The target is the phosphohistidine phosphatase SixA, from Gammaproteobacteria.

Target sequence: MKSVLYLMRHATADVRNSQVDEADRCLNEKGRLQARRVAAFMQKQGLIPDRIFCSPHTKAMQTAALVRKDLAVKVQVEEWPCLLPSVAATEAKTYLFSQLQNDEAVLLVGHEPELALLVNELLGLDKIFLELKKASLTCLELDLAATVPVRLAWSVPAKFM

Starting minibinder: SNLTQPEYYNAIMQTVMAHGEKFTLQEKLEIISGVQELVDGENDELTDEQIREGLAALLERARRIAQ

Predicted complex (target, then binder):
């Protein structure tokens, strides 16, 4: 089974306050612009995912929805509870592998540190080397039949989008 | 050096992608995280020229591994 995995941290949300649950915080204006910049980069480079998955948190869903819209991805964004904060990387990996389809490109929209921990788990690393910053994009290549089943392809800093 | 920062980045990534089999995972992580630290770090004491020099060093390392 071969697939391509793009990882994106949710964009900037409203300032935390005691009147709104963390799960319900929305993107602010800066965050909406960030999400659209990532989508524009993906479109320009031909990096079009077949499906987009996100954490059920509002800011992650809004990030994924903006990217989906700008890339004209036909399938609706699917929410994955395994991408929520505090979910173990091993659980997220297991679910991801149960859902991937052959020759598929997918985008995951999630949280830090959970996405960095997932990358670490997928690559088999003892410690985190790569932090997923807002408005960056990271690509892993999966070939589960290969000796090295997950490879780091690239990561694009926001500055170069 | 003669390259802009995006040109150095593109050369680094092209080298790593075109010759990925010659790199260990650790080498890729060090190069990619090094780029991130130079361009996205809280590194307000580095000039643009110093950033280019750091990127040039990463490119040289990537090319040496790719040989």
């Amino acid at each position: 089974m071969k697939s391509v995995l793009y990882l994106m941290r949710h964009a900037t949300a409203d300032v935390r306050n005691s009147q709104v649950d963390e799960a319900d915080r929305c993107l602010n204006e800066k965050g909406r612009l960030q999400a659209r910049r990532v989508a524009a980069f993906m479109q320009k480079q031909g990096l079009i995912p077949d499906r987009i998955f996100c954490s059920p948190h509002t800011k992650a869903m809004q990030t994924a929805a903006l990217v989906r819209k700008d890339l004209a991805v036909k399938v609706q964004v699917e929410e994955w509870p395994c991408l929520l904060p505090s979910v173990a990387a091993t659980e997220a990996k297991t679910y991801l592998f149960s859902q991937l389809q052959n020759d598929e490109a997918v985008l995951l929209v999630g949280h830090e540190p959970e996405l960095a921990l997932l990358v670490n788990e997928l690559l088999g690393l003892d410690k985190i080397f790569l932090e997923l910053k807002k408005a960056s994009l990271t690509c892993l290549e999966l070939d589960l039949a290969a000796t090295v089943p997950v490879r780091l392809a690239w990561s694009v800093p926001a500055k170069f989008m | 050096s003669n390259l802009t920062q995006p040109e150095y980045y593109n050369a680094i990534m092209q080298t790593v992608m075109a010759h990925g089999e010659k790199f260990t995972l650790q080498e890729k992580l060090e190069i990619i995280s090094g780029v991130q630290e130079l361009v996205d770090g809280e590194n307000d004491e580095l000039t643009d020229e110093q950033i280019r020099e750091g990127l040039a060093a990463l490119l040289e390392r990537a090319r040496r591994i790719a040989q």

Every structure and binding effect here is a computed prediction, not a measurement.

The first variant carries the swap G41->E, at a binder loop glycine with no steady target contact. Is it predicted to improve binding, or is it a liability?

Result: It improves predicted binding greatly. E41 forms a salt bridge with target R37, and binder L29 and S33 gain contacts with target L130. Pairing an acid with the arginine probably explains the gain. This variant becomes the parent, the best design so far, on which new swaps are made and judged.

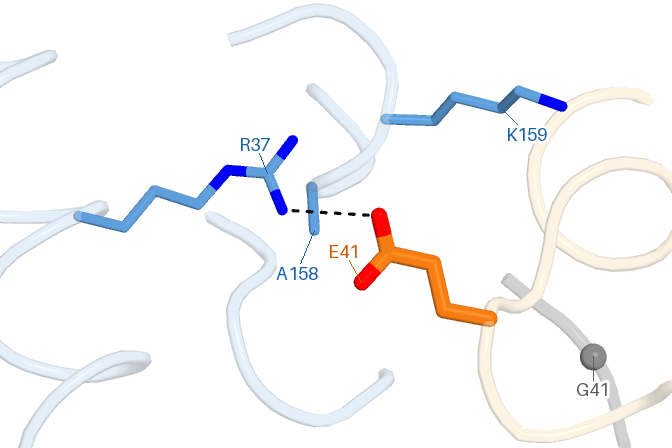
G41->E near target R37, A158 and K159, with the old residue in gray laid onto the new pose, the new one orange and the target's residues blue. The close-ups each come from a single predicted structure, whose polar contacts are dashed; some don't hold up in repeat predictions, and the text doesn't count them.

Q36, in the binder's second helix, hydrogen-bonds to target S155 and rests against P157. True or false: the Q36->M variant is predicted to bind less tightly than the parent?

Result: True, it is expected to bind less tightly, and the parent stays. Methionine touches target K133, S155, V156 and P157 but gives up the hydrogen bond. It may simply fit this site less well, despite touching more of it.

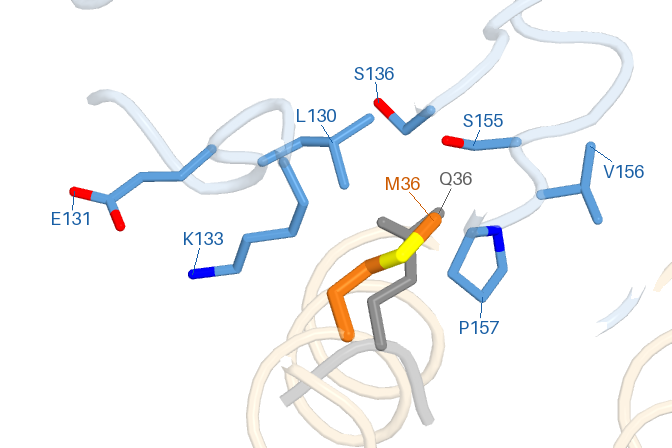
Q36->M among target K133, S155, V156 and P157.

I51, in the binder's third helix, only grazes target K159. Before I put I51->H on the order sheet, tell me: does it hurt predicted binding?

Result: Yes, predicted binding suffers badly. The variant cannot be placed reliably on the target, so there are no new contacts to read. Perhaps isoleucine supports the binder's own fold in a way that a polar ring cannot.

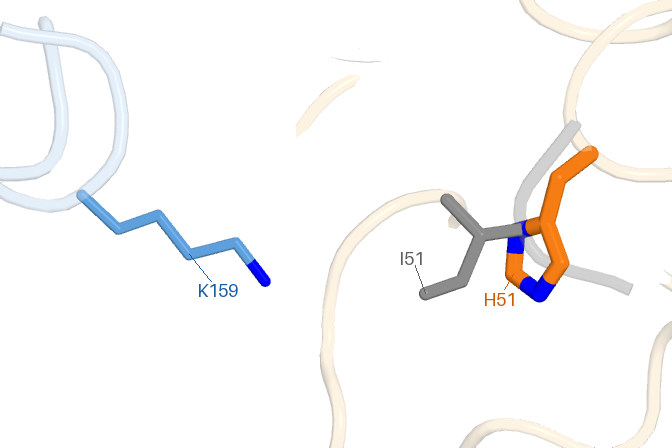
I51->H shown with target K159.

Take the same isoleucine, with its faint touch on target K159. Does I51->W leave predicted binding intact?

Result: No, it severely impairs modelled binding. Tryptophan finds no lasting target contact, binder Q36 loses its hydrogen bond to target S155, and binder L29 and S33 part from target L130. Since a hydrophobic ring also fails, the size and shape of isoleucine probably matter here.

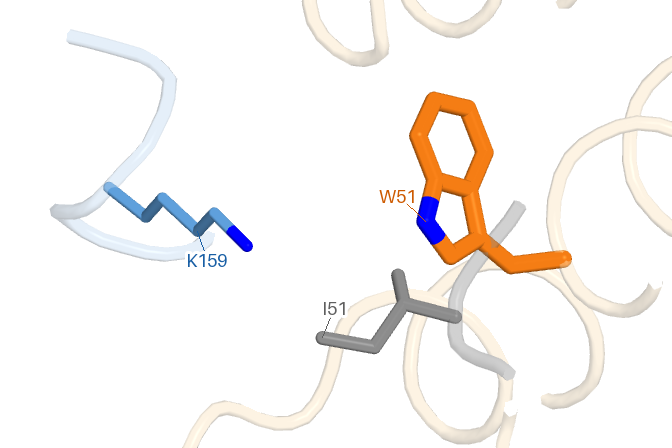
I51->W shown with target K159.

V39, at the end of the binder's second helix, lies against target P157, K159 and F160. Can you tell me if V39->S compromises predicted binding?

Result: Yes, computed binding is heavily compromised. Serine keeps the same neighbours, but binder Q5 loses its hydrogen bond to target K159, and binder Q26 and S33 lose contacts with target F129. A hydroxyl may be costly to bury against proline and phenylalanine.

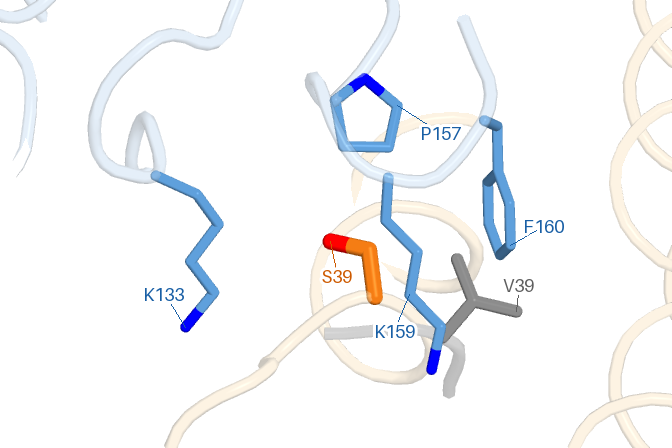
V39->S beside target P157, K159 and F160.

The binder's loop residue E42 forms a salt bridge with target K30. Does E42->R improve predicted binding, or is it a liability?

Result: It's a large predicted liability. Arginine pairs with target E131 in place of the K30 bridge, but it also sits close to the positive charge of target K133. An acid probably suits this lysine-rich region better.

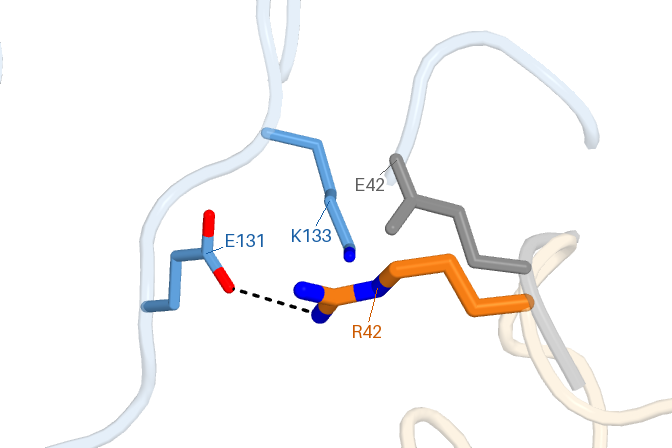
E42->R near target E131 and K133, with the old binder laid onto the new pose.

M17, in the binder's first helix, just brushes target A153. True or false: the M17->V variant is expected to bind less tightly than the parent?

Result: False; predicted binding is roughly equal, and a tie leaves the parent in place. Valine has no steady partner on the target, while binder L29 and I32 pick up target L125 and L152, respectively. Methionine apparently has little to lose here.

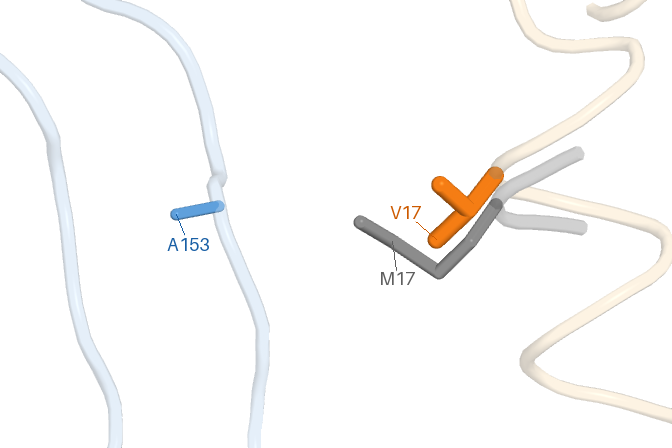
M17->V shown with target A153.

Stay with binder M17 and its light contact with target A153. Before I order M17->W, does it hurt modelled binding?

Result: No, it's essentially neutral in the prediction, and methionine stays. Even this large ring makes no persistent target contact, which suggests that the position lies at the rim of the interface, with room to spare.

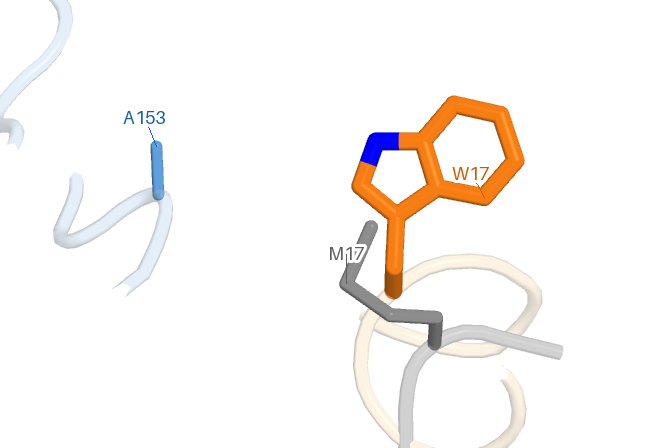
M17->W shown with target A153.

Return to binder V39, which sits against target P157, K159 and F160. Does V39->G leave predicted binding intact?

Result: Yes, and it improves predicted binding, so G39 joins E41 in the parent. Glycine only skims those residues, while binder Y9 leaves target P157 for S155 and V156, hydrogen-bonding to the S155 backbone. That bond also appears with serine at 39, so it cannot be the whole explanation. Removing the side chain may let the helices settle without burying a hydroxyl.

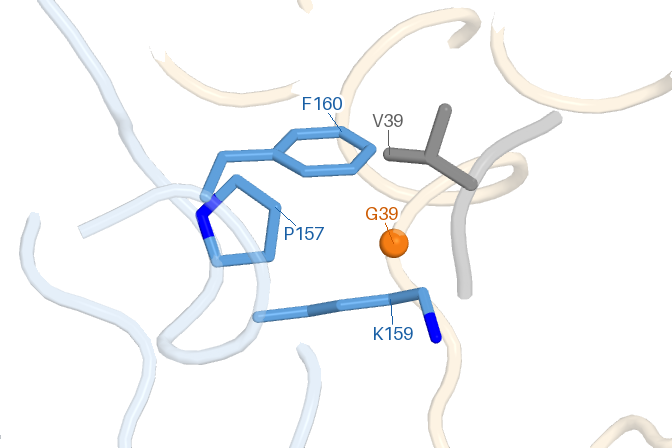
V39->G beside target P157, K159 and F160.

Next door, the binder's loop residue D40 leans on target K133 and forms a salt bridge with it. Would you expect D40->P to compromise binding?

Result: Yes, predicted binding falls sharply. Proline still touches target K133 but cannot pair with its charge. The lost bridge is a likely cause, and proline's restricted backbone may also distort the loop.

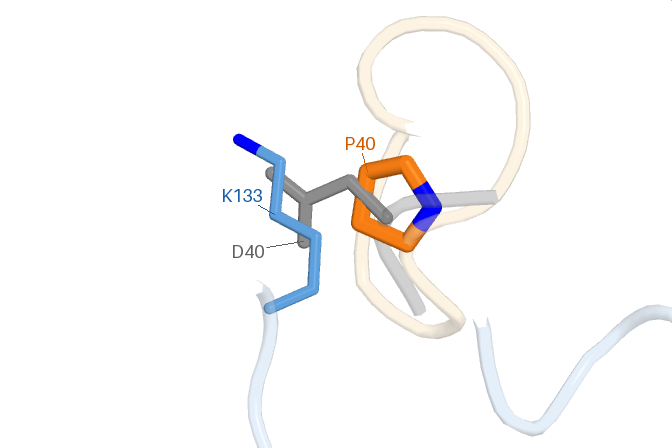
D40->P beside target K133.

Q5, in the binder's first helix, now touches target F160. Is Q5->E a predicted improvement or a liability?

Result: Neither; it's neutral in the model, and the parent keeps glutamine. Glutamate holds the F160 contact and adds a salt bridge with target K159. That pairing may only repay the cost of drawing the charges away from water.

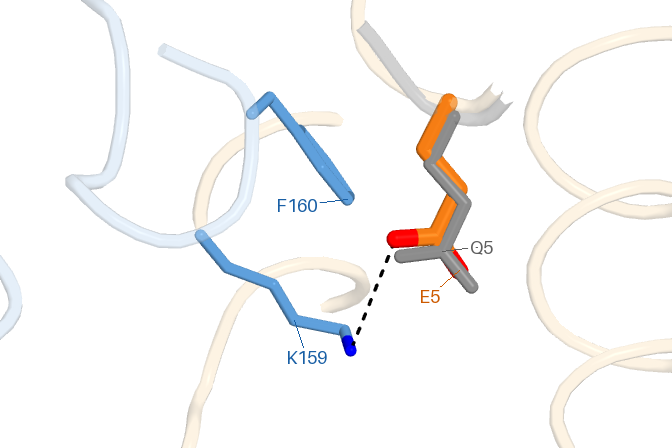
Q5->E near target K159 and F160.

Y9, in the same binder helix, hydrogen-bonds to the backbone of target S155 and lies against S155, V156 and F160. True or false: Y9->L gives weaker predicted binding than the parent has?

Result: False; computed binding is about the same, and tyrosine stays. Leucine loses the hydrogen bond but keeps target V156 and F160, and other contacts appear, including binder M13 with target F41. Nonpolar contact may be the main job at this position.

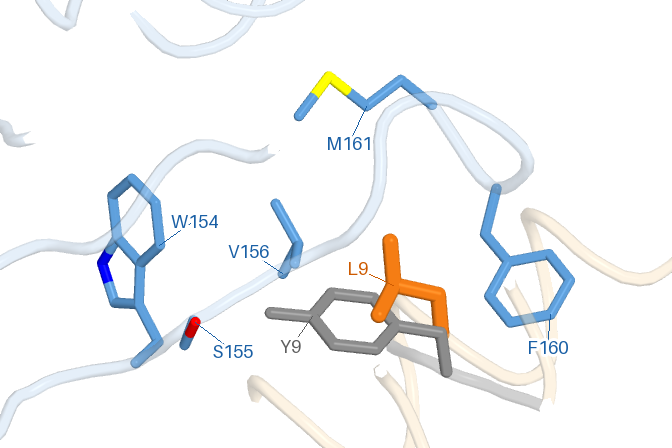
Y9->L among target S155, V156 and F160.

L25, in the binder's second helix, makes glancing contact with target L125. Before L25->P goes on the order sheet, is it predicted to hurt binding?

Result: Yes, modelled binding suffers. Proline has no stable target contact, and binder L29 loses touch with target L130. Proline lacks the backbone hydrogen that helices use for bonding, so it may disturb how this helix presents its other residues.

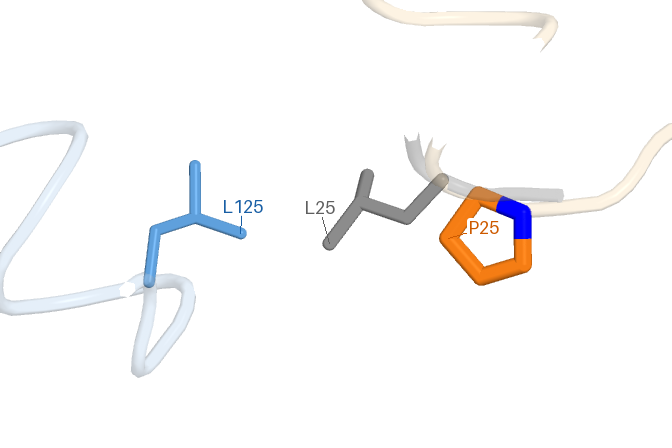
L25->P shown with target L125.

In the current parent, binder M17 rests on target W154. Does M17->L leave predicted binding intact?

Result: Yes, predicted binding is essentially untouched, and the parent is unchanged. Leucine contacts target A153 instead. With valine, tryptophan and leucine all neutral, this position seems to contribute little that is specific.

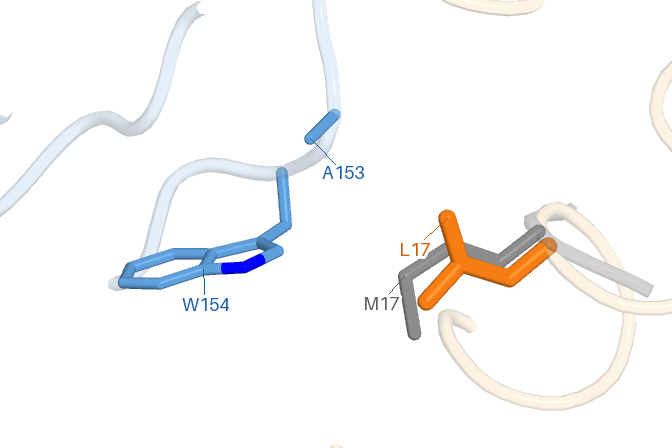
M17->L near target A153 and W154.

V35, in the binder's second helix, nestles against target P157 and F160. Tell me, does V35->W compromise computed binding?

Result: Yes, predicted binding is badly compromised. Tryptophan keeps those neighbours and hydrogen-bonds to the backbone of target S155, but binder P6 loses target F160, and binder Y9 no longer presses against S155. The bulky ring probably crowds the first helix out of position.

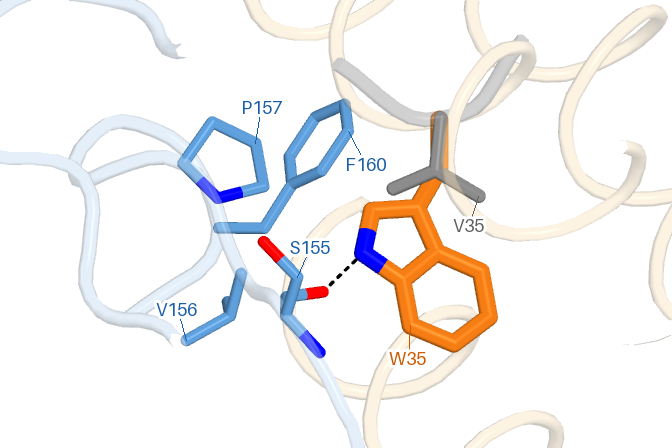
V35->W among target S155, P157 and F160.

P6, early in the binder's first helix, sits on target F160. Does P6->F improve modelled binding, or is it a liability?

Result: It's a predicted liability. Phenylalanine reaches target M161 as well as F160, while binder L29 loses target L130. The local contacts don't explain the decline, though proline may help shape the start of this helix.

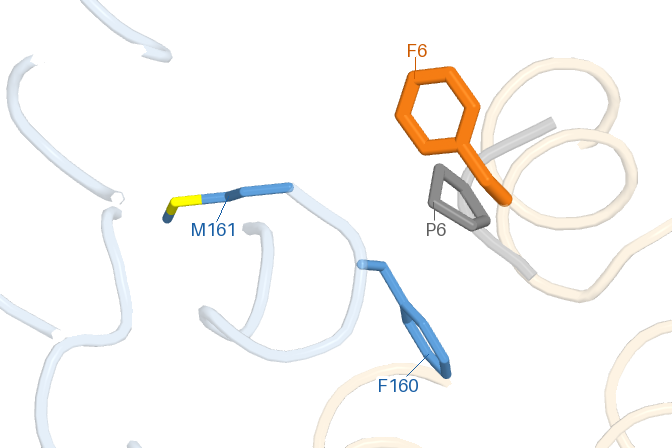
P6->F beside target F160 and M161.

I32, midway along the binder's second helix, touches target L130, L152 and S155. True or false: the I32->F variant is predicted to bind less tightly than the parent?

Result: False; it is predicted to bind more tightly, and F32 joins G39 and E41 in the parent. The ring lies against target W154 and S155. Binder L25 also reaches target L123, binder Q36 hydrogen-bonds to target S136, and binder E41 pairs with target K30. An aromatic face probably suits the tryptophan and may seat the whole helix better.

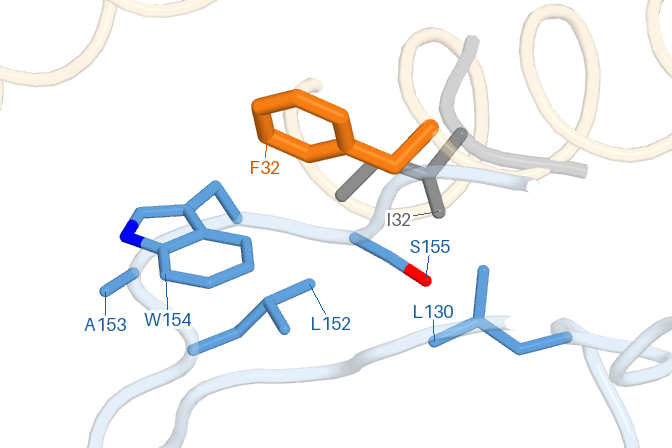
I32->F among target L130, L152, W154 and S155.

L38, further along that binder helix, contacts target F160. Before I order L38->Q, tell me: does it hurt predicted binding?

Result: No, the computed effect is essentially neutral, and leucine stays. Glutamine also touches target F160, perhaps through its methylene groups while its amide stays in water.

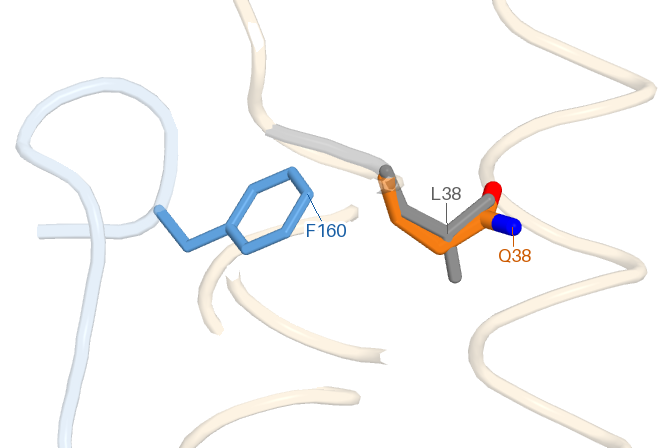
L38->Q beside target F160.

Binder Q36 now touches target L132 and hydrogen-bonds to target S136, S155 and the K133 backbone. Does Q36->L leave predicted binding intact?

Result: Yes, modelled binding hardly changes, and glutamine is retained. Leucine trades the hydrogen bonds for contacts with target L130, K133 and P157, which may compensate. Methionine fares worse in an earlier parent, so shape or surroundings seem to matter more than polarity alone.

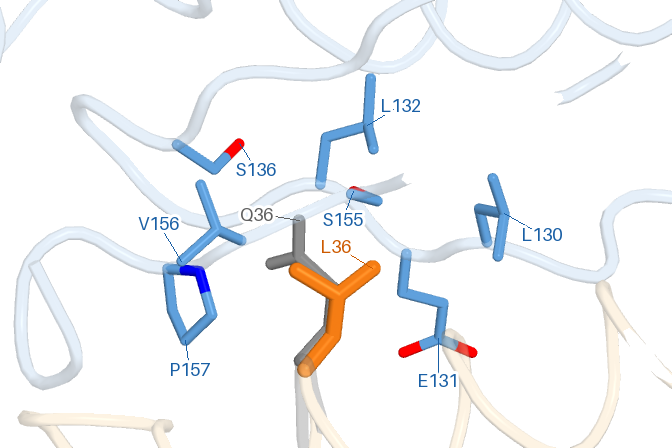
Q36->L among target L130, L132, S136, S155 and P157.

The best design overall carries I32->F, V39->G and G41->E. Its interface is modelled with confidence, and its predicted binding is far better than that of the start.

Final sequence: SNLTQPEYYNAIMQTVMAHGEKFTLQEKLEIFSGVQELGDEENDELTDEQIREGLAALLERARRIAQ

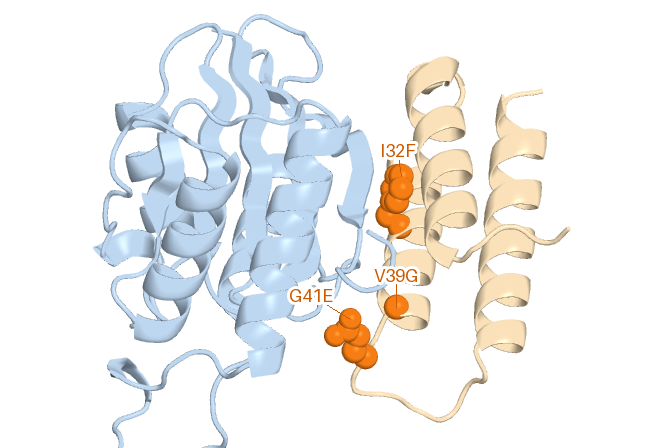
The final complex, with the target pale blue, the binder pale orange and the side chains that differ from the start as orange spheres.

So what does SixA want from a binder? The predictions favor an acidic binder loop facing the target's basic residues. In the final model, binder D40 pairs with target K133, E41 with K30, and E42 with K134. Glutamate at 41 brings the largest predicted gain, while proline at 40 or arginine at 42 is very costly. An added salt bridge at binder position 5, however, makes little difference.

They also favor well-fitted nonpolar contact along the target's L152 to F160 stretch: an aromatic ring at binder position 32 against target W154, a compact valine at 35 against P157 and F160, and glycine at 39. Binder L29 covers target L125, F129 and L130, though no swap tests it. Binder positions 9 and 36 accept leucine in place of hydrogen-bonding side chains, and 17 and 38 tolerate the swaps tried.

The predictions argue against tryptophan at binder position 35, serine at 39, methionine at 36 and proline at 25. They favor keeping binder P6 and I51, which may matter as much for the binder's own shape as for what they touch on the target.